Designing a nanobody against a DUF1508 domain-containing protein

The target is a DUF1508 domain-containing protein, or possibly one domain of it, and the binder is a nanobody, a single antibody domain with three binding loops, CDR1 to CDR3.

Target sequence: MSGWFELKQYGSGAFRFLLKSRDAQTMLQSDRYPCRDSAEAAIALFRTHCASANHYEKKIAPGGKSYFNLKAGKEVILVSHLYDSEPTRESAIEAIMQAGTSERVELLSV

Starting nanobody: QVQLVESGGGLVQAEGSLRLSCLVSGDVDFNGRPGWYRQAPGKQREFVARIILGGFIDYADSVRGRFTISKDNSKKTLYLQMGSLQPEDTAVYYCRLRTPLSYWGQGTQVTVSS

Predicted starting complex, target first:
Amino acid sequence: MSGWFELKQYGSGAFRFLLKSRDAQTMLQSDRYPCRDSAEAAIALFRTHCASANHYEKKIAPGGKSYFNLKAGKEVILVSHLYDSEPTRESAIEAIMQAGTSERVELLSV
Amino acid sequence: QVQLVESGGGLVQAEGSLRLSCLVSGDVDFNGRPGWYRQAPGKQREFVARIILGGFIDYADSVRGRFTISKDNSKKTLYLQMGSLQPEDTAVYYCRLRTPLSYWGQGTQVTVSS
Repeated sequence: MSGWFELKQYGSGAFRFLLKSRDAQTMLQSDRYPCRDSAEAAIALFRTHCASANHYEKKIAPGGKSYFNLKAGKEVILVSHLYDSEPTRESAIEAIMQAGTSERVELLSV
Repeated sequence: QVQLVESGGGLVQAEGSLRLSCLVSGDVDFNGRPGWYRQAPGKQREFVARIILGGFIDYADSVRGRFTISKDNSKKTLYLQMGSLQPEDTAVYYCRLRTPLSYWGQGTQVTVSS
């Protein structure tokens, strides 16, 4: 068991997905989507693209911290949070590539 | 330095149209999550429209069907086409770009007269 997705309903009725490690740590968090269907579509899009290292665009933010974009062609489909170092970002990408193919999606209860 | 500069505001009659532009410059990833917000005098800043990752678009209910958000990645420019304008649309309109960091423009005044 490599990980799973959680759908979290936000206070305004919006949704986001989280990718969880098998230790239940949050590996990444999506943007908010206006409804459950769009968040589920975003999971499917993420799942189809997350396993190829060449889909990850590695970036340095102003201020020098590391992050990445996940891309489907020219489209950015996820922007990561800031990592403290490039090695930490690289380790996170490797773990995400493995966990992100999971077919398991759970709806978080209120 | 990252700069977001809005333009296209002004005075317009009710039922009129305006097109706002936001030019993004500097060392920043324009592929982020651009959006428009507005603030009327004495009110809190409110969401208007945004482009969400994966190509989804979200509008506030008050503008849905009247406003259209779009972007041009090659020009690093965000647009808001505003149609069927009403006096309650009067506000300062701000563009926002969300990367891992959040950037705001200076705002452009839109005034809709009856």

Residues are numbered sequentially along each chain, without an antibody numbering scheme. The target's site includes a hydrophobic strand from Val76 to Val79, a loop from Asp31 to Pro34, and a helix bearing Ser38, Ala41, Ala42 and Leu45. Pro62 and Tyr67 also contribute, as do the charged Glu57, Lys71, Lys74 and Glu75.

All structures and binding effects here are computed, and none is measured. Each variant is built on the best design so far, called the reference, and compared with it. Edits always refer to the binder.

Does R98K/Y103W raise, lower or preserve predicted binding? It preserves it, and the starting design remains the reference. In CDR3, Arg98 forms a salt bridge with the target's Asp31, whereas lysine finds no steady partner. Tyr103 only grazes the target's Pro62, and the larger tryptophan packs against it. A loss and a gain may cancel, or neither may matter much.

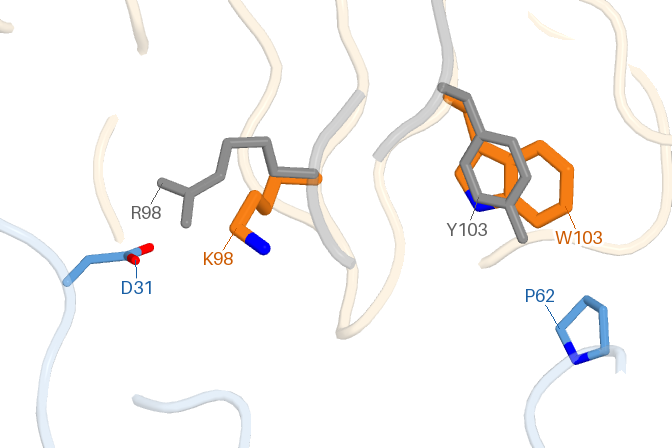
R98K/Y103W near the target's Asp31 and Pro62, with old side chains gray, new ones orange and target residues blue. Each close-up shows one of several predicted models, with close polar atoms joined by dashes; the text counts only contacts that most of the models share.

Is L53M harmful or helpful? Neither, the prediction suggests. Leu53, in CDR2, lies against the target's strand from Val76 to Val79 and makes a backbone hydrogen bond to the target's Tyr33. Methionine keeps all of this except the Val76 contact, so a flexible hydrophobic chain seems an adequate substitute. The reference keeps leucine.

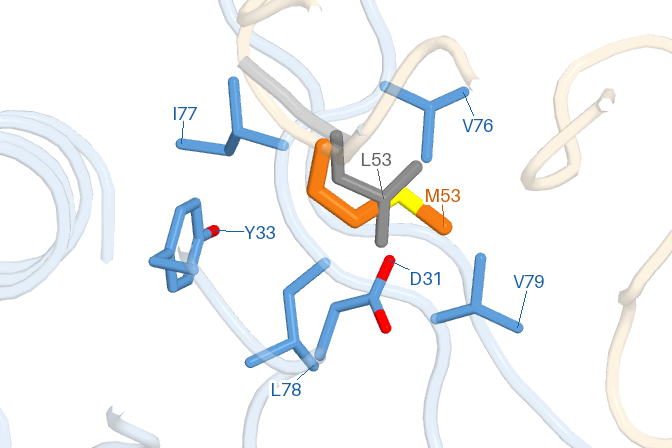
L53M beside the target's Asp31, Tyr33 and Val76 to Val79.

Is the N31W/D58K variant expected to bind more strongly than the reference, or more weakly? More weakly. Asn31 in CDR1 rests on the target's Val76, and Asp58 in CDR2 brushes the target's Pro34. The variant cannot be placed reliably on the target, so there are no new contacts to read. Either the bulky tryptophan or the reversed charge could be responsible.

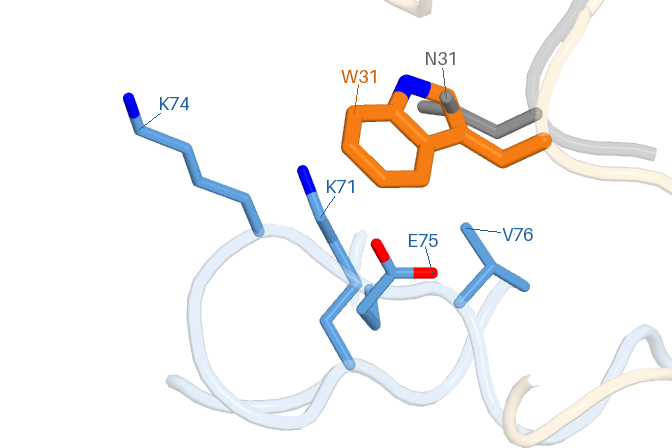
N31W near the target's Lys71, Lys74, Glu75 and Val76.

What does Y103D do to predicted binding? It lowers it. The binder's Tyr103 hardly meets the target's Pro62, yet with aspartate the model finds no dependable way to dock. So faint a contact explains little; perhaps the ring helps support CDR3.

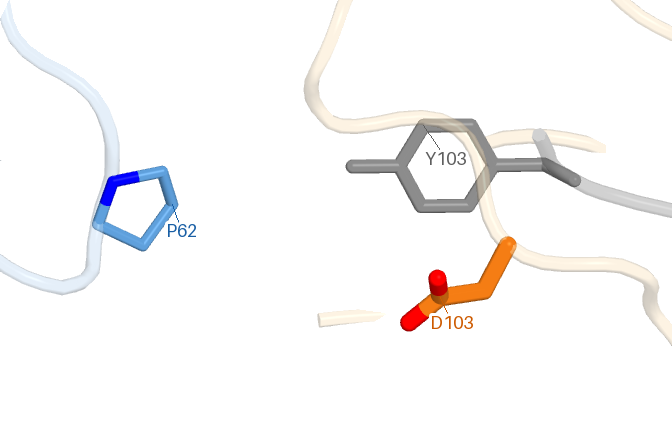
Y103D near the target's Pro62.

Does Y103G hurt or help? It hurts, according to the model. Glycine removes the side chain that skims the target's Pro62, and the docking is again uncertain. Since glycine adds no charge, the shared problem is plausibly the missing aromatic ring, which tryptophan retains.

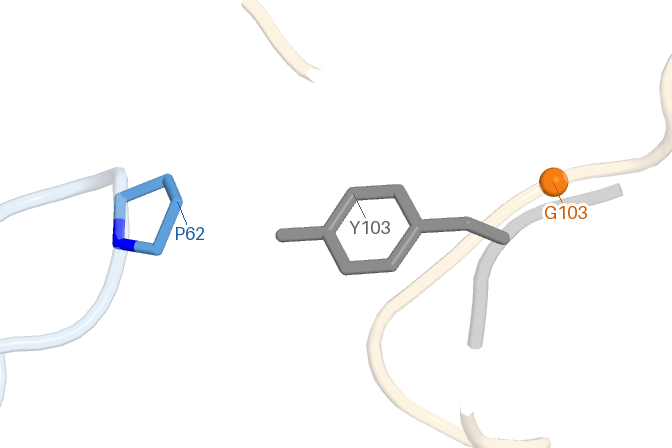
Y103G near the target's Pro62, with the variant laid onto the reference pose.

Which better describes R50Y/R98W, a stronger predicted binder or a weaker one? A weaker one. Arg50 in CDR2 sits at the fringe of the target's Arg32, while the binder's Arg98 pairs with the target's Asp31. Two positive charges give way to large rings, and no convincing complex emerges. The lysine variant loses the same salt bridge without an overall cost, so added bulk or lost charge may matter more.

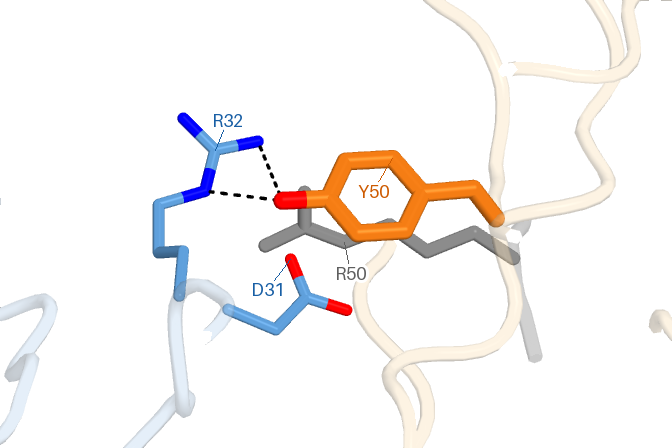
R50Y near the target's Asp31 and Arg32.

Is binding predicted to rise, fall or hold with G32I/P34K? It rises, and this variant becomes the reference. Neither original CDR1 residue has a steady target contact. Ile32 now packs on the target's Val76, a natural hydrophobic pairing, while Lys34 still has no lasting partner.

Elsewhere, the binder's framework Lys71 gains a salt bridge to the target's Glu75. The binder's Asp29 loses its contacts with the target's Lys59 and Asn69, and its Phe56 leaves the target's Ser38. The interface appears to resettle, and neither edit can take the credit alone.

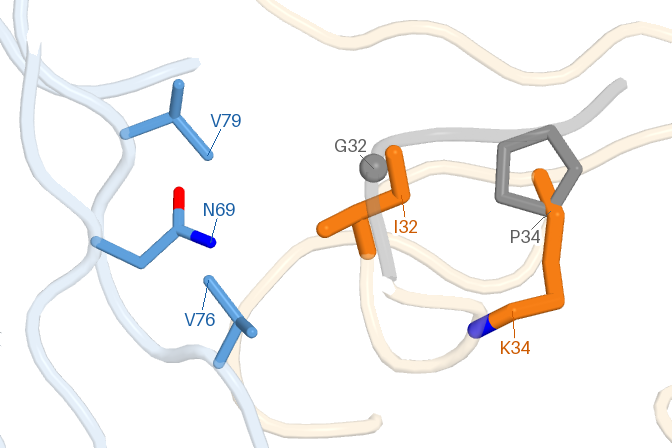
G32I/P34K near the target's Asn69, Val76 and Val79.

Is I32G/R33L harmful or helpful? Neither, as modelled, so the reference stands. Restoring glycine in CDR1 trades packing on the target's Val76 for a faint touch on Val79. Leu33 still lies against the target's Asp31 but lacks the arginine's salt bridge and its Val79 contact.

Other contacts shift both ways: the bridge to the target's Glu75 disappears, for instance, while the binder's Asp29 recovers its earlier partners. Such compensation may explain the tie, and Ile32 and Arg33 seem dispensable, at least together.

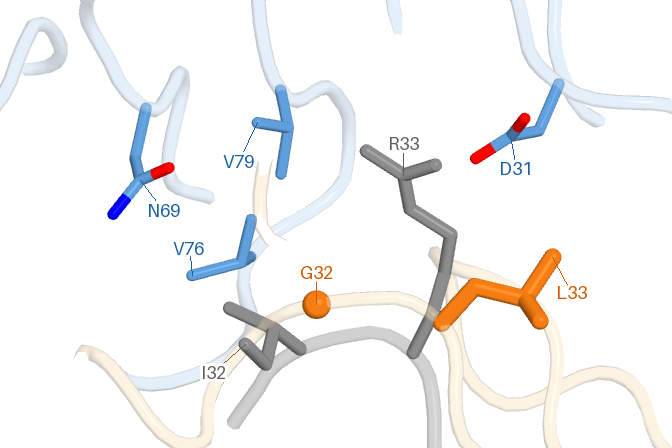
I32G/R33L near the target's Asp31, Asn69, Val76 and Val79.

Should we expect a stronger or a weaker binder from L53F? A weaker one. The binder's Leu53 is now surrounded by the target's Asp31 and Val76 to Val79, with its backbone bonded to Tyr33. Phenylalanine yields no trustworthy placement. It is hydrophobic too, but its rigid ring may not fit where methionine can bend.

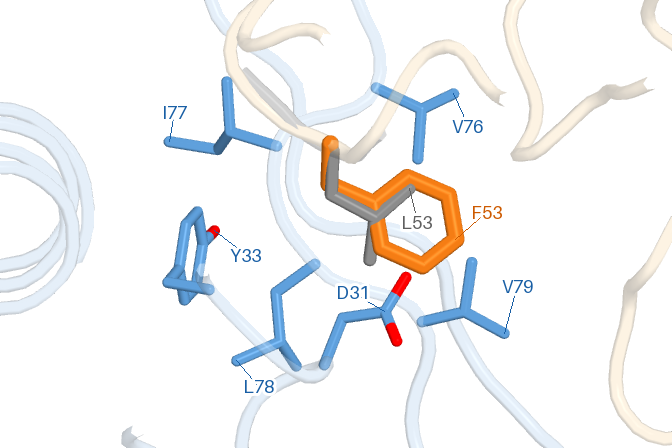
L53F beside the target's Asp31, Tyr33 and Val76 to Val79.

Does F56D raise, lower or preserve predicted binding? It lowers it. Phe56 in CDR2 covers the target's Tyr33 and the helix residues Ala41 and Ala42. With aspartate, the model cannot settle on a complex. A small charged group probably makes a poor cover for this largely nonpolar patch.

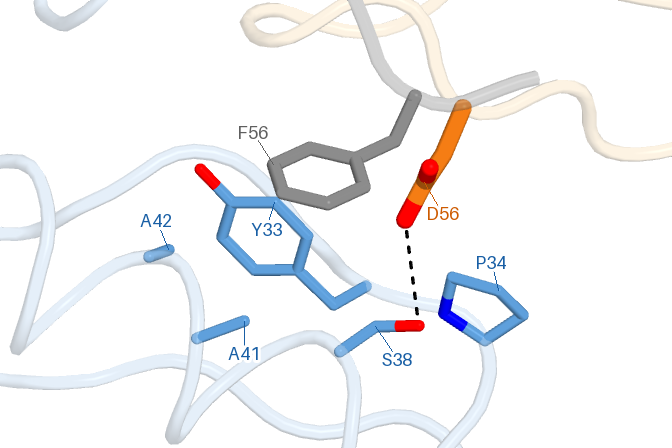
F56D near the target's Tyr33, Pro34, Ser38, Ala41 and Ala42.

Does the model find D58W/T99F harmful or helpful? Harmful. The binder's Asp58 packs on the target's Pro34, and tryptophan extends that reach to Ala14, Arg32 and Tyr33. In CDR3, Phe99 packs on the target's Tyr67, which threonine only skims.

However, the binder's Ile32 and Leu53 both lose the target's Val76, and its Pro100 loses Tyr67, although Asp29 regains a hydrogen bond to the target's Asn69. The new rings may gain their contacts by displacing more useful ones.

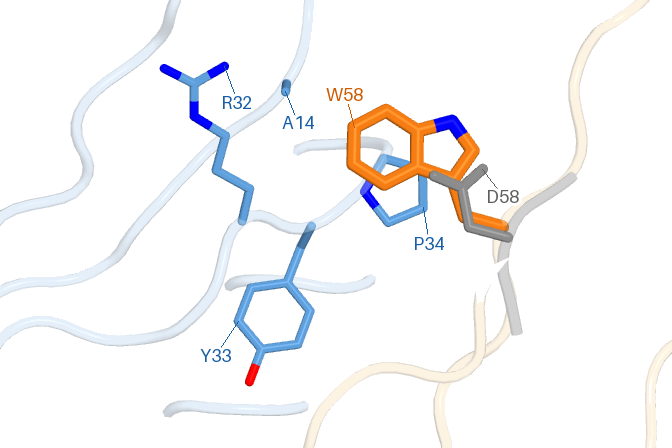
D58W against the target's Ala14, Arg32, Tyr33 and Pro34.

Is D29Y a stronger predicted binder than the reference, or a weaker one? A weaker one. Asp29 in CDR1 sits near the target's like-charged Glu57 but forms a salt bridge with the target's Lys71. Tyrosine removes the charge behind both interactions and leaves the docking unresolved. The attraction may be worth more than the repulsion costs, or the ring may be too large.

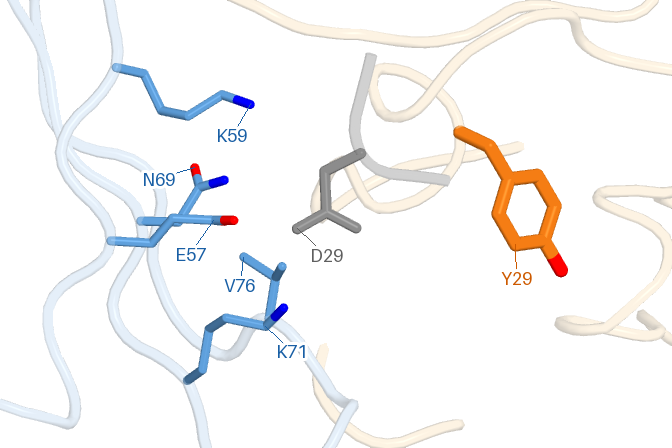
D29Y near the target's Glu57, Lys59, Asn69, Lys71 and Val76, with the variant laid onto the reference pose.

Which way, if any, does P100A move predicted binding? Up, by a large margin, making this the new reference. Pro100 in CDR3 packs on the target's Tyr67, Val79 and Leu82, whereas alanine just brushes Pro62. The binder's Ile32 also loses the target's Val76, and its Arg33 stops packing on Asp31. These losses do not explain the gain. Possibly, removing proline's backbone constraint lets the loop take a better shape.

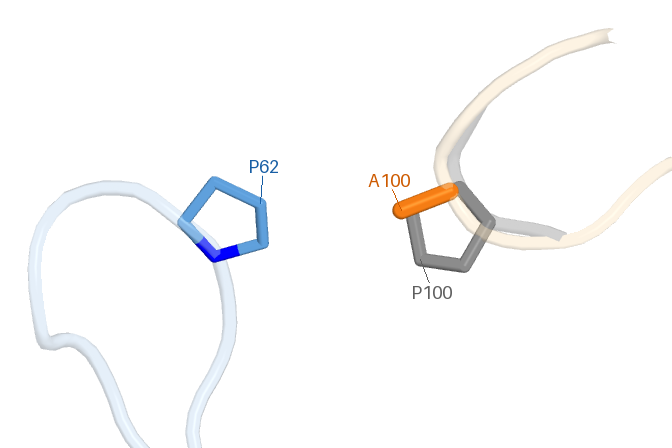
P100A near the target's Pro62, with the previous binder laid onto the new pose.

Is G54L harmful or helpful? Harmful, by the prediction. Gly54 in CDR2 makes a backbone-to-backbone hydrogen bond with the target's Val76. Leucine instead packs on the target's Tyr33, Ala42 and Leu45, while the binder's neighboring Leu53 loses its hydrogen bond to Tyr33 and its contact with Ile77. CDR1 gains some contacts, evidently too little to compensate. Glycine probably lets CDR2 lie close against the strand.

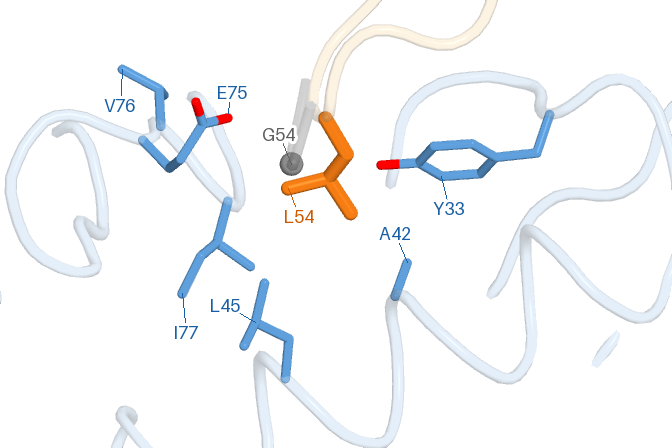
G54L near the target's Tyr33, Ala42, Leu45 and Glu75 to Ile77.

Does N31D/R98L make a stronger or a weaker predicted binder? A much weaker one. In this reference, the binder's Asn31 packs on the target's Lys74, and its Arg98 only just reaches the target's Asp31. An aspartate near a lysine sounds attractive, but no reliable complex forms in the model. Both edits make the binder more negative, which may be unwelcome near the target's Glu75 and Asp31, though their effects cannot be separated.

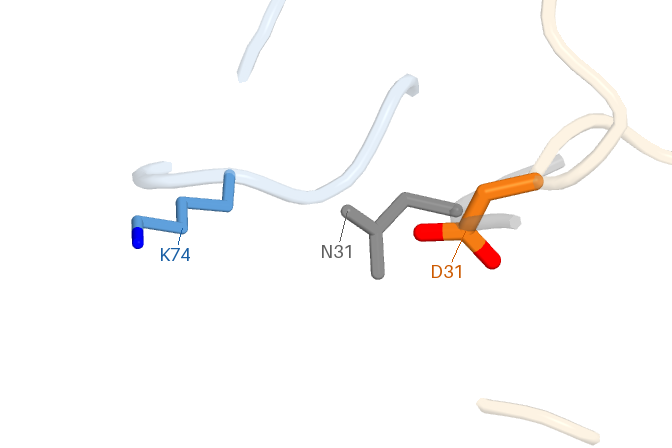
N31D near the target's Lys74.

Does D29E raise, lower or preserve predicted binding? It raises it greatly, and the variant becomes the reference. By now the binder's Asp29 has only its unfavorable neighbor, the target's Glu57. Glutamate remains near Glu57, but it also forms a salt bridge with the target's Lys71 and packs on Val76. One extra methylene seems to supply the necessary reach. The binder's Asn31, Ile32 and Ala100 also gain packing on the target's Glu75, Val76 and Tyr67, respectively.

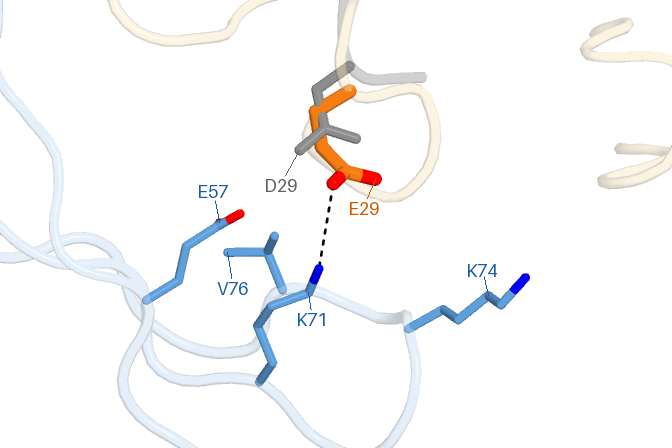
D29E near the target's Glu57, Lys71, Lys74 and Val76.

Is F56L/A100L expected to hurt or help? To hurt, and considerably. The binder's Phe56 spans the target's Tyr33, Ser38, Ala41 and Ala42, while its Ala100 rests on the target's Tyr67. With two leucines, the binder's position becomes uncertain. One may cover too little and the other may crowd CDR3, but either could dominate.

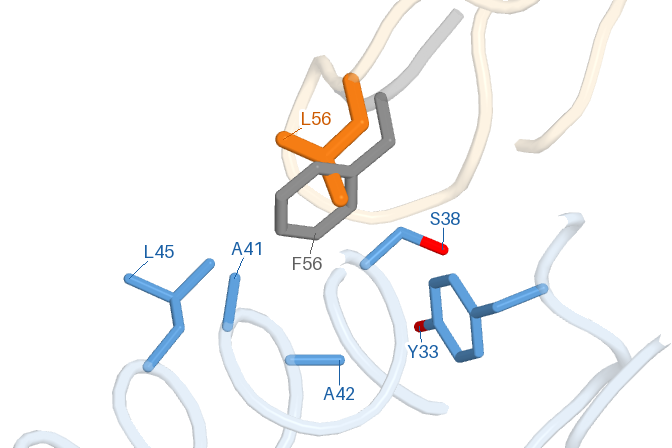
F56L near the target's Tyr33, Ser38, Ala41, Ala42 and Leu45.

Which describes F56R in the model, a stronger binder or a weaker one? A far weaker one. Arginine replaces the ring lying between the target's Tyr33 and its helix, and no credible docking results. With both charges disfavored here, the patch seems to want an uncharged, probably aromatic, partner.

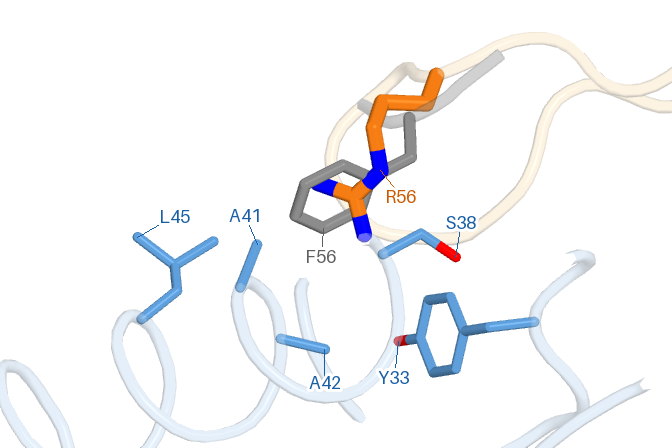
F56R near the target's Tyr33, Ser38, Ala41, Ala42 and Leu45.

What happens to predicted binding with L53V? It falls sharply. The binder's Leu53 reaches the target's Asp31 and all of Val76 to Val79, and the valine variant has no well-defined placement. Valine is shorter and branches next to the backbone. Together with methionine and phenylalanine, it suggests that length and shape matter here as well as hydrophobicity.

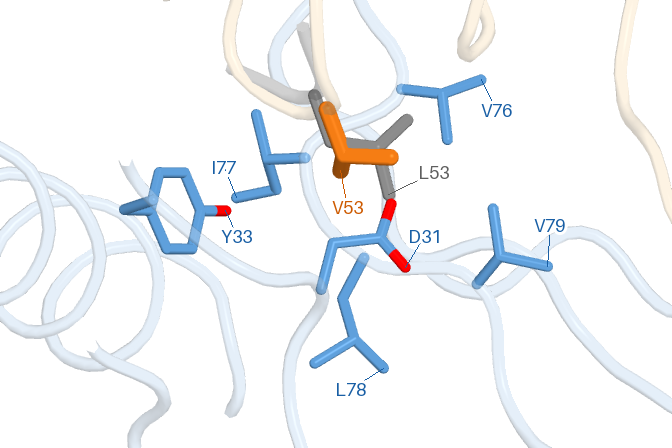
L53V beside the target's Asp31, Tyr33 and Val76 to Val79.

The best design overall carries D29E/G32I/P34K/P100A. It is predicted to bind far better than the start, and its interface is modelled with confidence.

Final nanobody: QVQLVESGGGLVQAEGSLRLSCLVSGDVEFNIRKGWYRQAPGKQREFVARIILGGFIDYADSVRGRFTISKDNSKKTLYLQMGSLQPEDTAVYYCRLRTALSYWGQGTQVTVSS

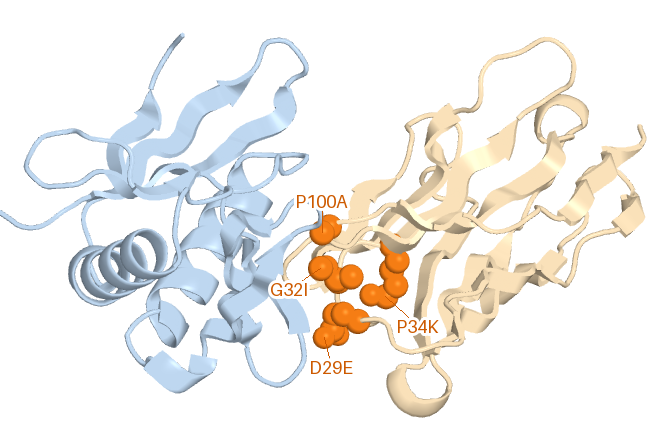
The final complex, with the target pale blue, the binder pale orange and side chains that differ from the start as orange spheres.

What does this target want from a binder? The predictions favor a CDR2 with leucine or methionine at 53 against the target's hydrophobic strand, glycine at 54 bonding to Val76, and phenylalanine at 56 over Tyr33 and the helix. In CDR1 they favor glutamate at 29, reaching the target's Lys71. Ile32 and Lys34 help as a pair, though their separate roles remain unclear. In CDR3 they favor alanine over proline at 100 and an aromatic ring at 103.

The binder's Arg33 and Arg98 pair with the target's Asp31, and its Lys71 with Glu75, although each bridge is lost in some variant that ties its reference. The predictions argue against a charge at binder position 56, phenylalanine or valine at 53, tyrosine at 29, and added bulk that gains contacts while loosening the hold on the target's Val76 to Val79 strand.